Side-chain changes in a minibinder for the molybdopterin synthase sulfur carrier subunit

A phenylalanine in the C-terminal tail is the most distinctive residue of this site on the molybdopterin synthase sulfur carrier subunit from Actinomycetes. Beside it, the target's strands present a hydrophobic patch rimmed with charged side chains.

Target sequence: MTRVSDKVTIQVRYFAGARAAAGIQEENIALPAGATVADAARAVSERHGEKLSGVLTACSFLLDGIAVRSPATRLSDGTQLDVLPPFAGG

The binder is a helical, 68-residue protein with this starting sequence: PSPPELFARDAYRIARERGLTRREARRIAQQILEAFEVQGKPDYEKGRPLFLQLLDHFIERAKRAAAQ

All structures and binding effects here are computed predictions, not experimental results. Each step changes the parent, meaning the best design so far, and only an improvement is carried forward. Residues belong to the binder unless identified as the target's.

1. Would swapping the parent for the E34D variant improve predicted binding? No, it is a lateral move. On helix 2, E34 rests against the target's I66 and A67 and hydrogen-bonds to the latter's backbone. The shorter aspartate only grazes target A67, and H57 leaves target Q80, so these contacts seem to count for little here.

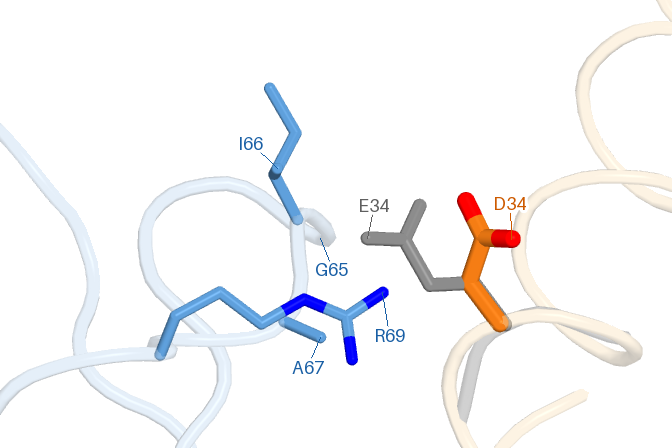
E34D near target I66, A67 and R69, with the old side chain in gray, the new one in orange and target residues in blue. Here and below, any dashes link polar atoms that lie close in one sampled model; the description keeps to bonds found in a majority of the models.

2. Would K46I be a gain or a loss for modelled binding? Neither one. K46, in the loop between helices 2 and 3, skims the target's F87 and A88. Isoleucine settles against that phenylalanine, and F58 meets target G65, but the added nonpolar contact brings no advantage.

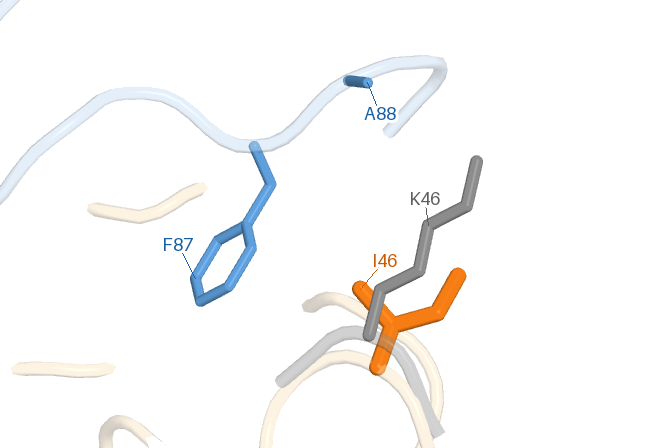
K46I beside target F87 and A88.

3. Is F36R/Q53I predicted to make the binder stickier? No, likely less sticky. In the parent, F36 on helix 2 lies against target F87, while Q53 on helix 3 contacts the target's F15 and hydrogen-bonds to its A16 backbone. The variant cannot be placed reliably. Either a charge beside an aromatic ring or the loss of a hydrogen-bonding side chain could be responsible.

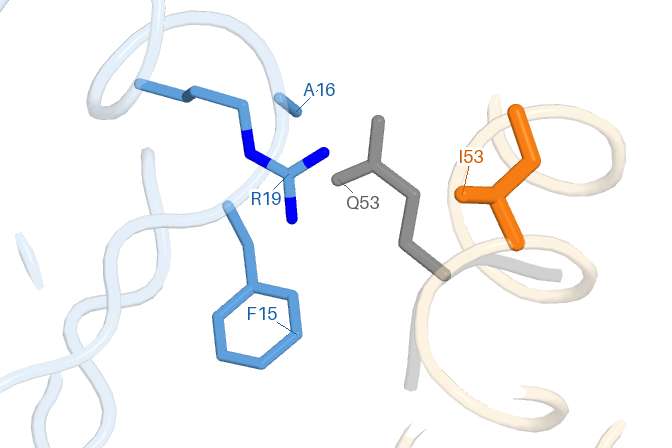
Q53I, with the variant overlaid on the parent's pose, near target F15, A16 and R19.

4. Does V38M give the target a stronger predicted partner than the parent? No, an equivalent one. V38 on helix 2 touches target A67, and its backbone hydrogen-bonds to target S60. Methionine contacts both without that bond, while E34 eases away from target A67 and H57 from target Q80. The gains and losses may simply cancel.

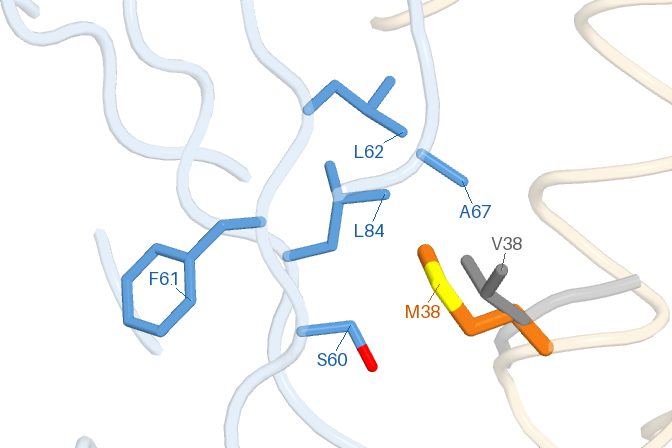
V38M among target S60, L62, A67 and L84.

5. Would trading the parent for the F36L variant improve computed binding? Yes, a large improvement, and this becomes the parent. Leucine keeps the contact with target F87, and the neighbors adjust: F7 reaches that ring, and Q39 gains contact with the target's P86 and a hydrogen bond to its F87 backbone. V38 loses its bond to target S60, while Q39 and P42 draw back from target L84 and F87, respectively. The smaller hydrophobic side chain plausibly lets the target's tail seat better.

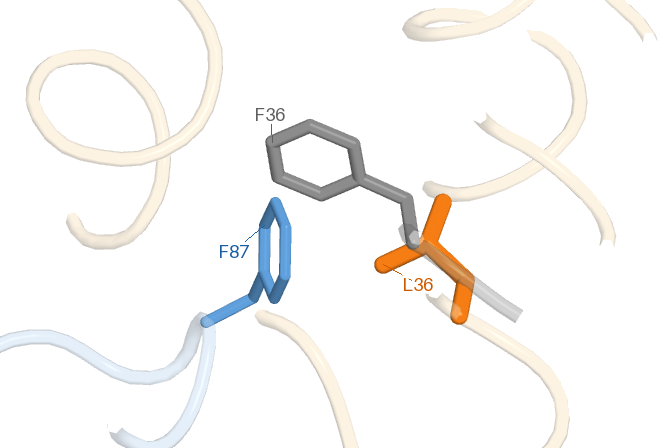
F36L next to target F87.

6. Would E34D/Q53E be a gain or a loss for predicted binding? A gain, and both changes carry forward. Where E34 now only brushes target A67, D34 hydrogen-bonds to its backbone and forms a salt bridge with target R69. E53 keeps the glutamine's contacts with target F15 and A16 and adds a salt bridge to target R19, while V38 loses touch with target S60. Pairing acids with these arginines probably helps. E34D alone is neutral in step 1, but on a different parent, so the credit stays with the pair.

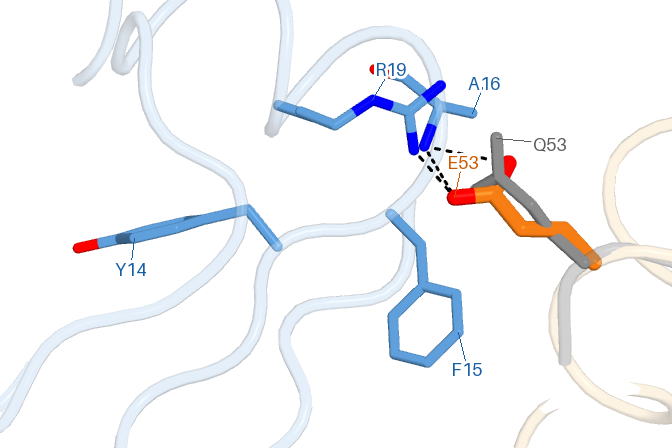
Q53E with target F15, A16 and R19.

7. Is P42W expected to make the binder stickier? No, likely unchanged. The loop proline is only just within reach of target F87, and tryptophan, for all its size, merely skims target F87 and A88. A backbone hydrogen bond appears between G47 and target F87 without evident benefit.

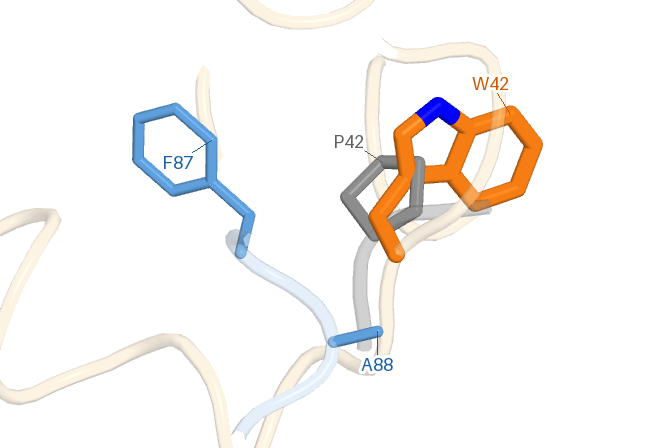
P42W near target F87 and A88.

8. Does K46A give the target a stronger modelled partner? No, a far weaker one. Alanine touches target A88 just as lysine does in this parent, but nearby D43 loses its backbone hydrogen bond with target F87. Since isoleucine is tolerated in step 2, the loop may need a sizable side chain here, more than a charge, to hold its shape.

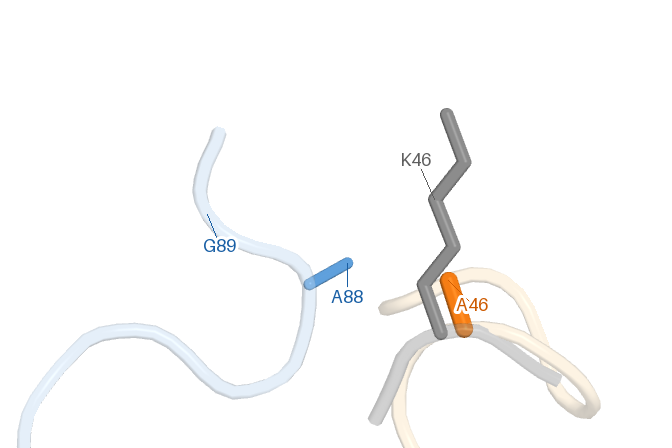
K46A beside target A88 and G89.

9. Would replacing the parent with the F51V variant improve predicted binding? No, a setback. Both residues reach target F87 from helix 3, but with valine, E53 loses its hydrogen bond to the target's A16 backbone, even as Q31 meets target G65. The small, branched side chain may fill the space less well and shift the helix.

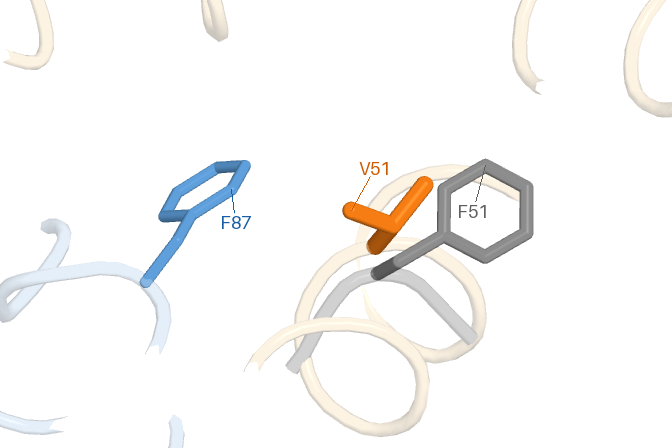
F51V next to target F87.

10. Would L54Y be a gain or a loss for computed binding? A large loss. L54 on helix 3 sits on the target's F15 and L84, in the hydrophobic patch. Tyrosine keeps these, reaches target L62 and hydrogen-bonds to target D82, and Q39, L50 and R61 also find new partners. However, Q39 and F51 come off target F87, and L50 off target F15. The ring appears to win its contacts by displacing more useful ones.

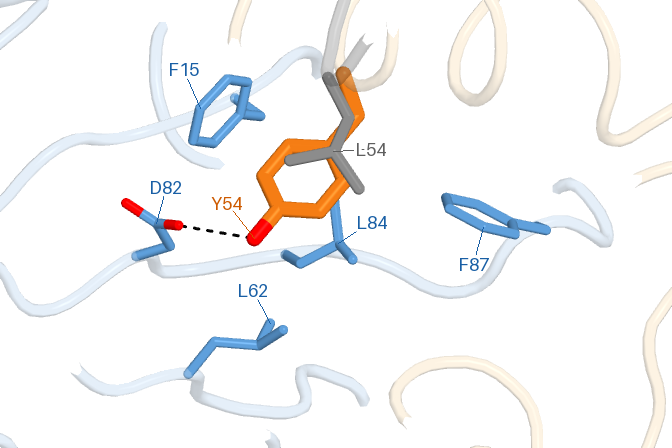
L54Y among target F15, L62, D82, L84 and F87.

11. Is Q39M predicted to make the binder stickier? No, likely much less sticky. From helix 2, Q39 hydrogen-bonds to the target's S60 and to its backbone at P85 and F87. Methionine lies against target L84 and F87 but has no amide to make those bonds. D43 and F51 also lose their hold on target F87, and L50 on target F15. New hydrogen bonds from V38 and R61 apparently cannot replace the polar grip on the tail.

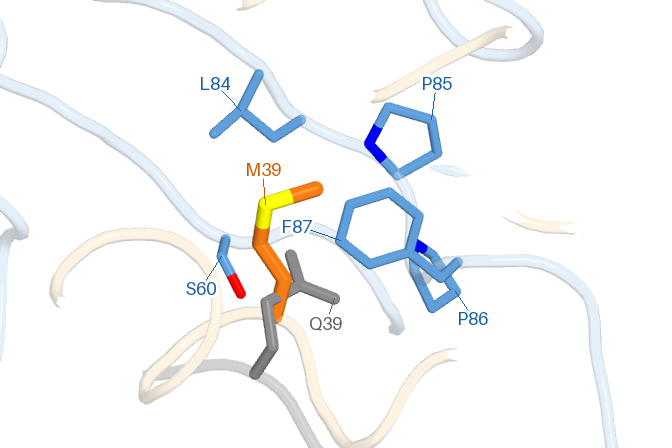
Q39M with target S60, L84, P85, P86 and F87.

12. Does L36G/E53R give the target a stronger predicted partner? No, a far weaker one, with no trustworthy bound arrangement. Glycine removes the side chain that meets target F87 and tends to loosen helices. Arginine puts a positive charge where E53 pairs with target R19. Both could do harm, and their effects cannot be separated.

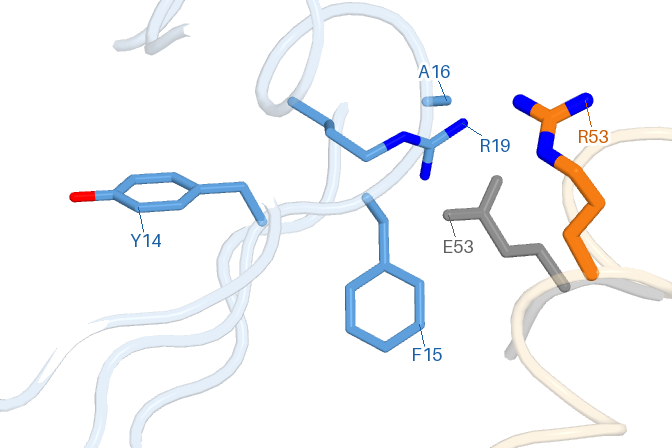
E53R, with the variant overlaid on the parent's pose, near target F15, A16 and R19.

13. Would swapping the parent for the L36R/R61Y variant improve modelled binding? No, a severe setback. A charge replaces the leucine against target F87, and tyrosine cannot keep the salt bridge from R61, on helix 3, to target D64. The variant's placement is too uncertain to show new contacts. Step 3 also has arginine at position 36, which casts suspicion on it, but neither step tests it alone.

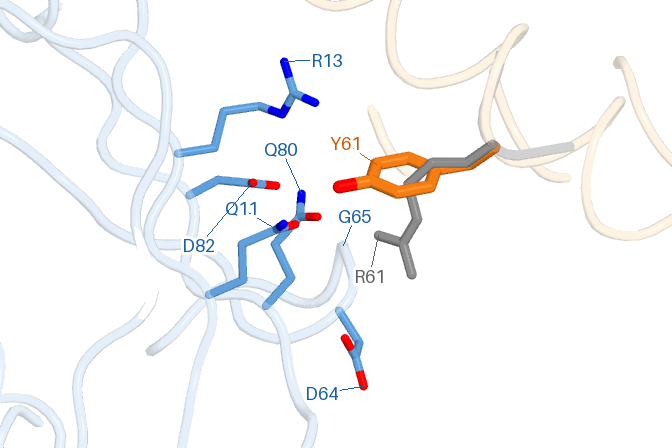
R61Y, with the variant overlaid on the parent's pose, near target D64, Q80 and D82.

14. Would Q31H be a gain or a loss for predicted binding? Neither one. Q31 on helix 2 grazes target G65, and histidine makes similarly faint contact with target D64 and G65. The position seems too peripheral for this exchange to matter.

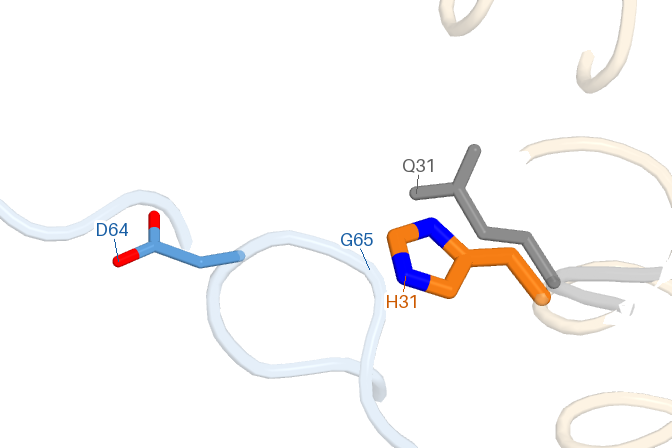
Q31H beside target D64 and G65.

15. Is A66R expected to make the binder stickier? No, likely unchanged. The position lies near the end of helix 3, where neither alanine nor arginine makes lasting contact with the target.

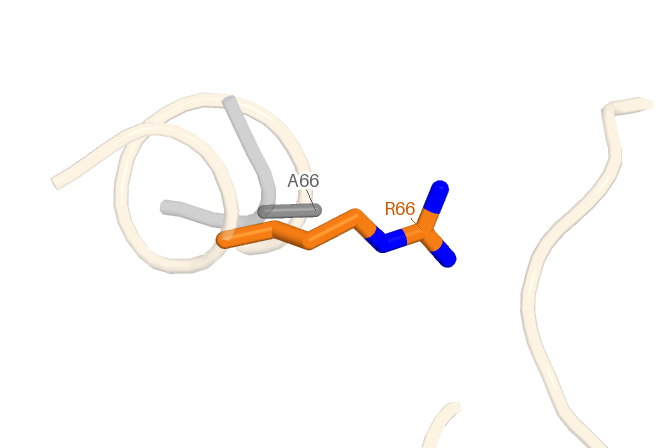
A66R, with no target residue close enough to be drawn.

16. Does F58M give the target a stronger computed partner? Yes, a stronger one, and it becomes the parent. F58 on helix 3 presses on target L62 and G65, which methionine touches only lightly. Q31 now meets target G65, and Q39 closes on the target's S60 and hydrogen-bonds to its L84 backbone. V38 leaves target A67, and R61 gives up its salt bridge with target D64. Removing the rigid ring may let the binder settle closer around Q39.

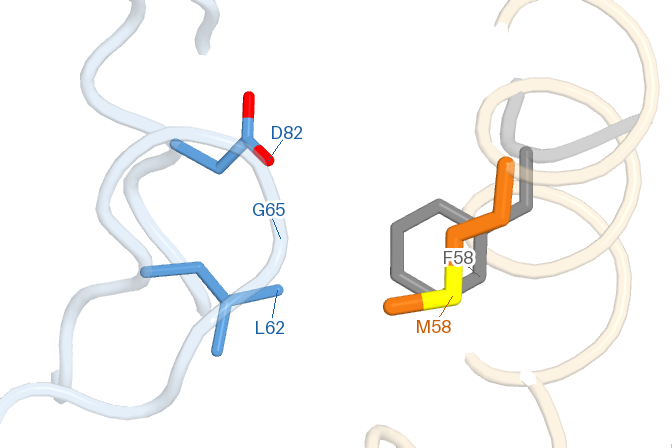
F58M near target L62, G65 and D82.

17. Would trading the parent for the L54W variant improve predicted binding? No, a setback. Tryptophan contacts target F15, L62 and L84 just as leucine does, while I32 gains contact with target F87 and M58 with target G65. These contacts do not explain the result, though together with step 10 it suggests that large rings fit this spot poorly.

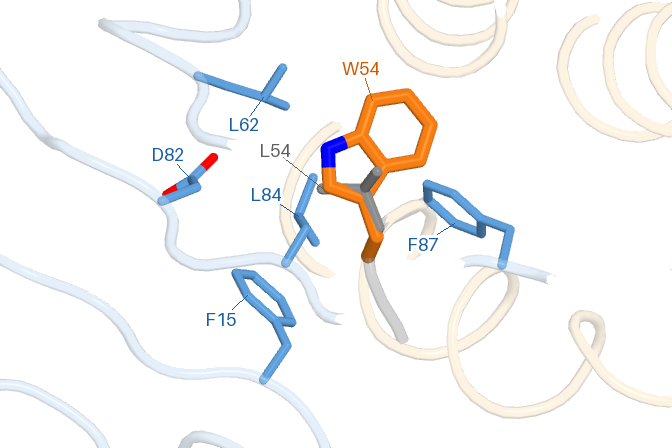
L54W among target F15, L62, D82 and L84.

18. Would D34Q/Q39Y be a gain or a loss for modelled binding? A large loss. Q34 exchanges the salt bridge with target R69 for contact with target A67 and a hydrogen bond to its backbone. Y39 bonds to the target's V68 backbone, abandoning the hydrogen bonds to target S60, L84, P85 and F87. D43, G47 and F51 lose contacts with the tail, although V38, P42 and R61 gain contacts of their own. Step 11 makes the loss of Q39 a likely cause, but D34Q may contribute.

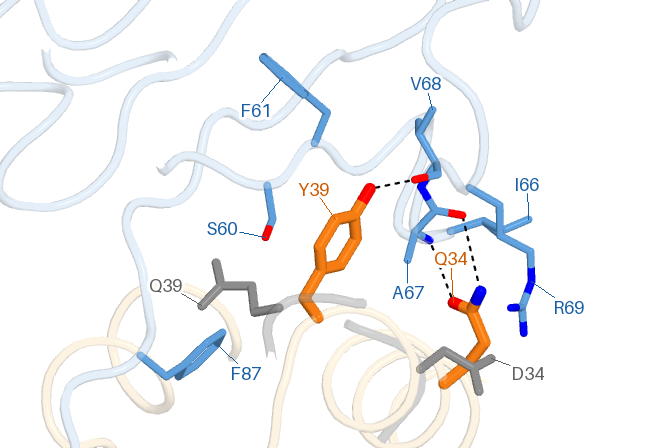
D34Q/Q39Y with target S60, A67, V68, R69 and F87.

The best design is the variant from step 16, which carries E34D/F36L/Q53E/F58M. It is predicted to bind far better than the start, and its interface is modelled with confidence.

Final sequence: PSPPELFARDAYRIARERGLTRREARRIAQQILDALEVQGKPDYEKGRPLFLELLDHMIERAKRAAAQ

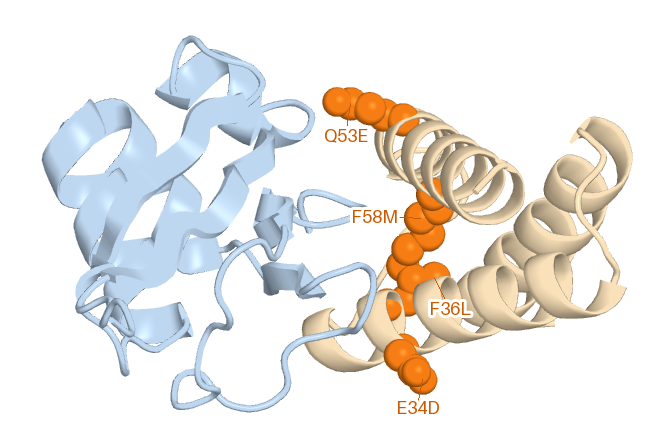
The whole final complex, with the target in pale blue, the binder in pale orange and the side chains that differ from the start as orange spheres.

The predictions favor a binder that holds the target's tail by both side chain and backbone. L36, L50 and F51 surround target F87, with leucine preferred to phenylalanine at 36 and phenylalanine to valine at 51. Glutamine at 39 supplies hydrogen bonds to the tail's backbone and to target S60, helped by the backbone of G47. Over the hydrophobic patch, nonaromatic side chains do best at 54 and 58: leucine and methionine, respectively. At the rim, acids at 34 and 53 are favored together, facing target R69 and R19, while R61 pairs with target D82.

The predictions argue against methionine at 39, alanine at 46 and large rings at 54. They also disfavor, though only in combined changes, arginine or glycine at 36, isoleucine or arginine at 53, glutamine at 34, and tyrosine at 39 or 61. The larger side chains tried at 31, 38, 42 and 66 bring no predicted benefit.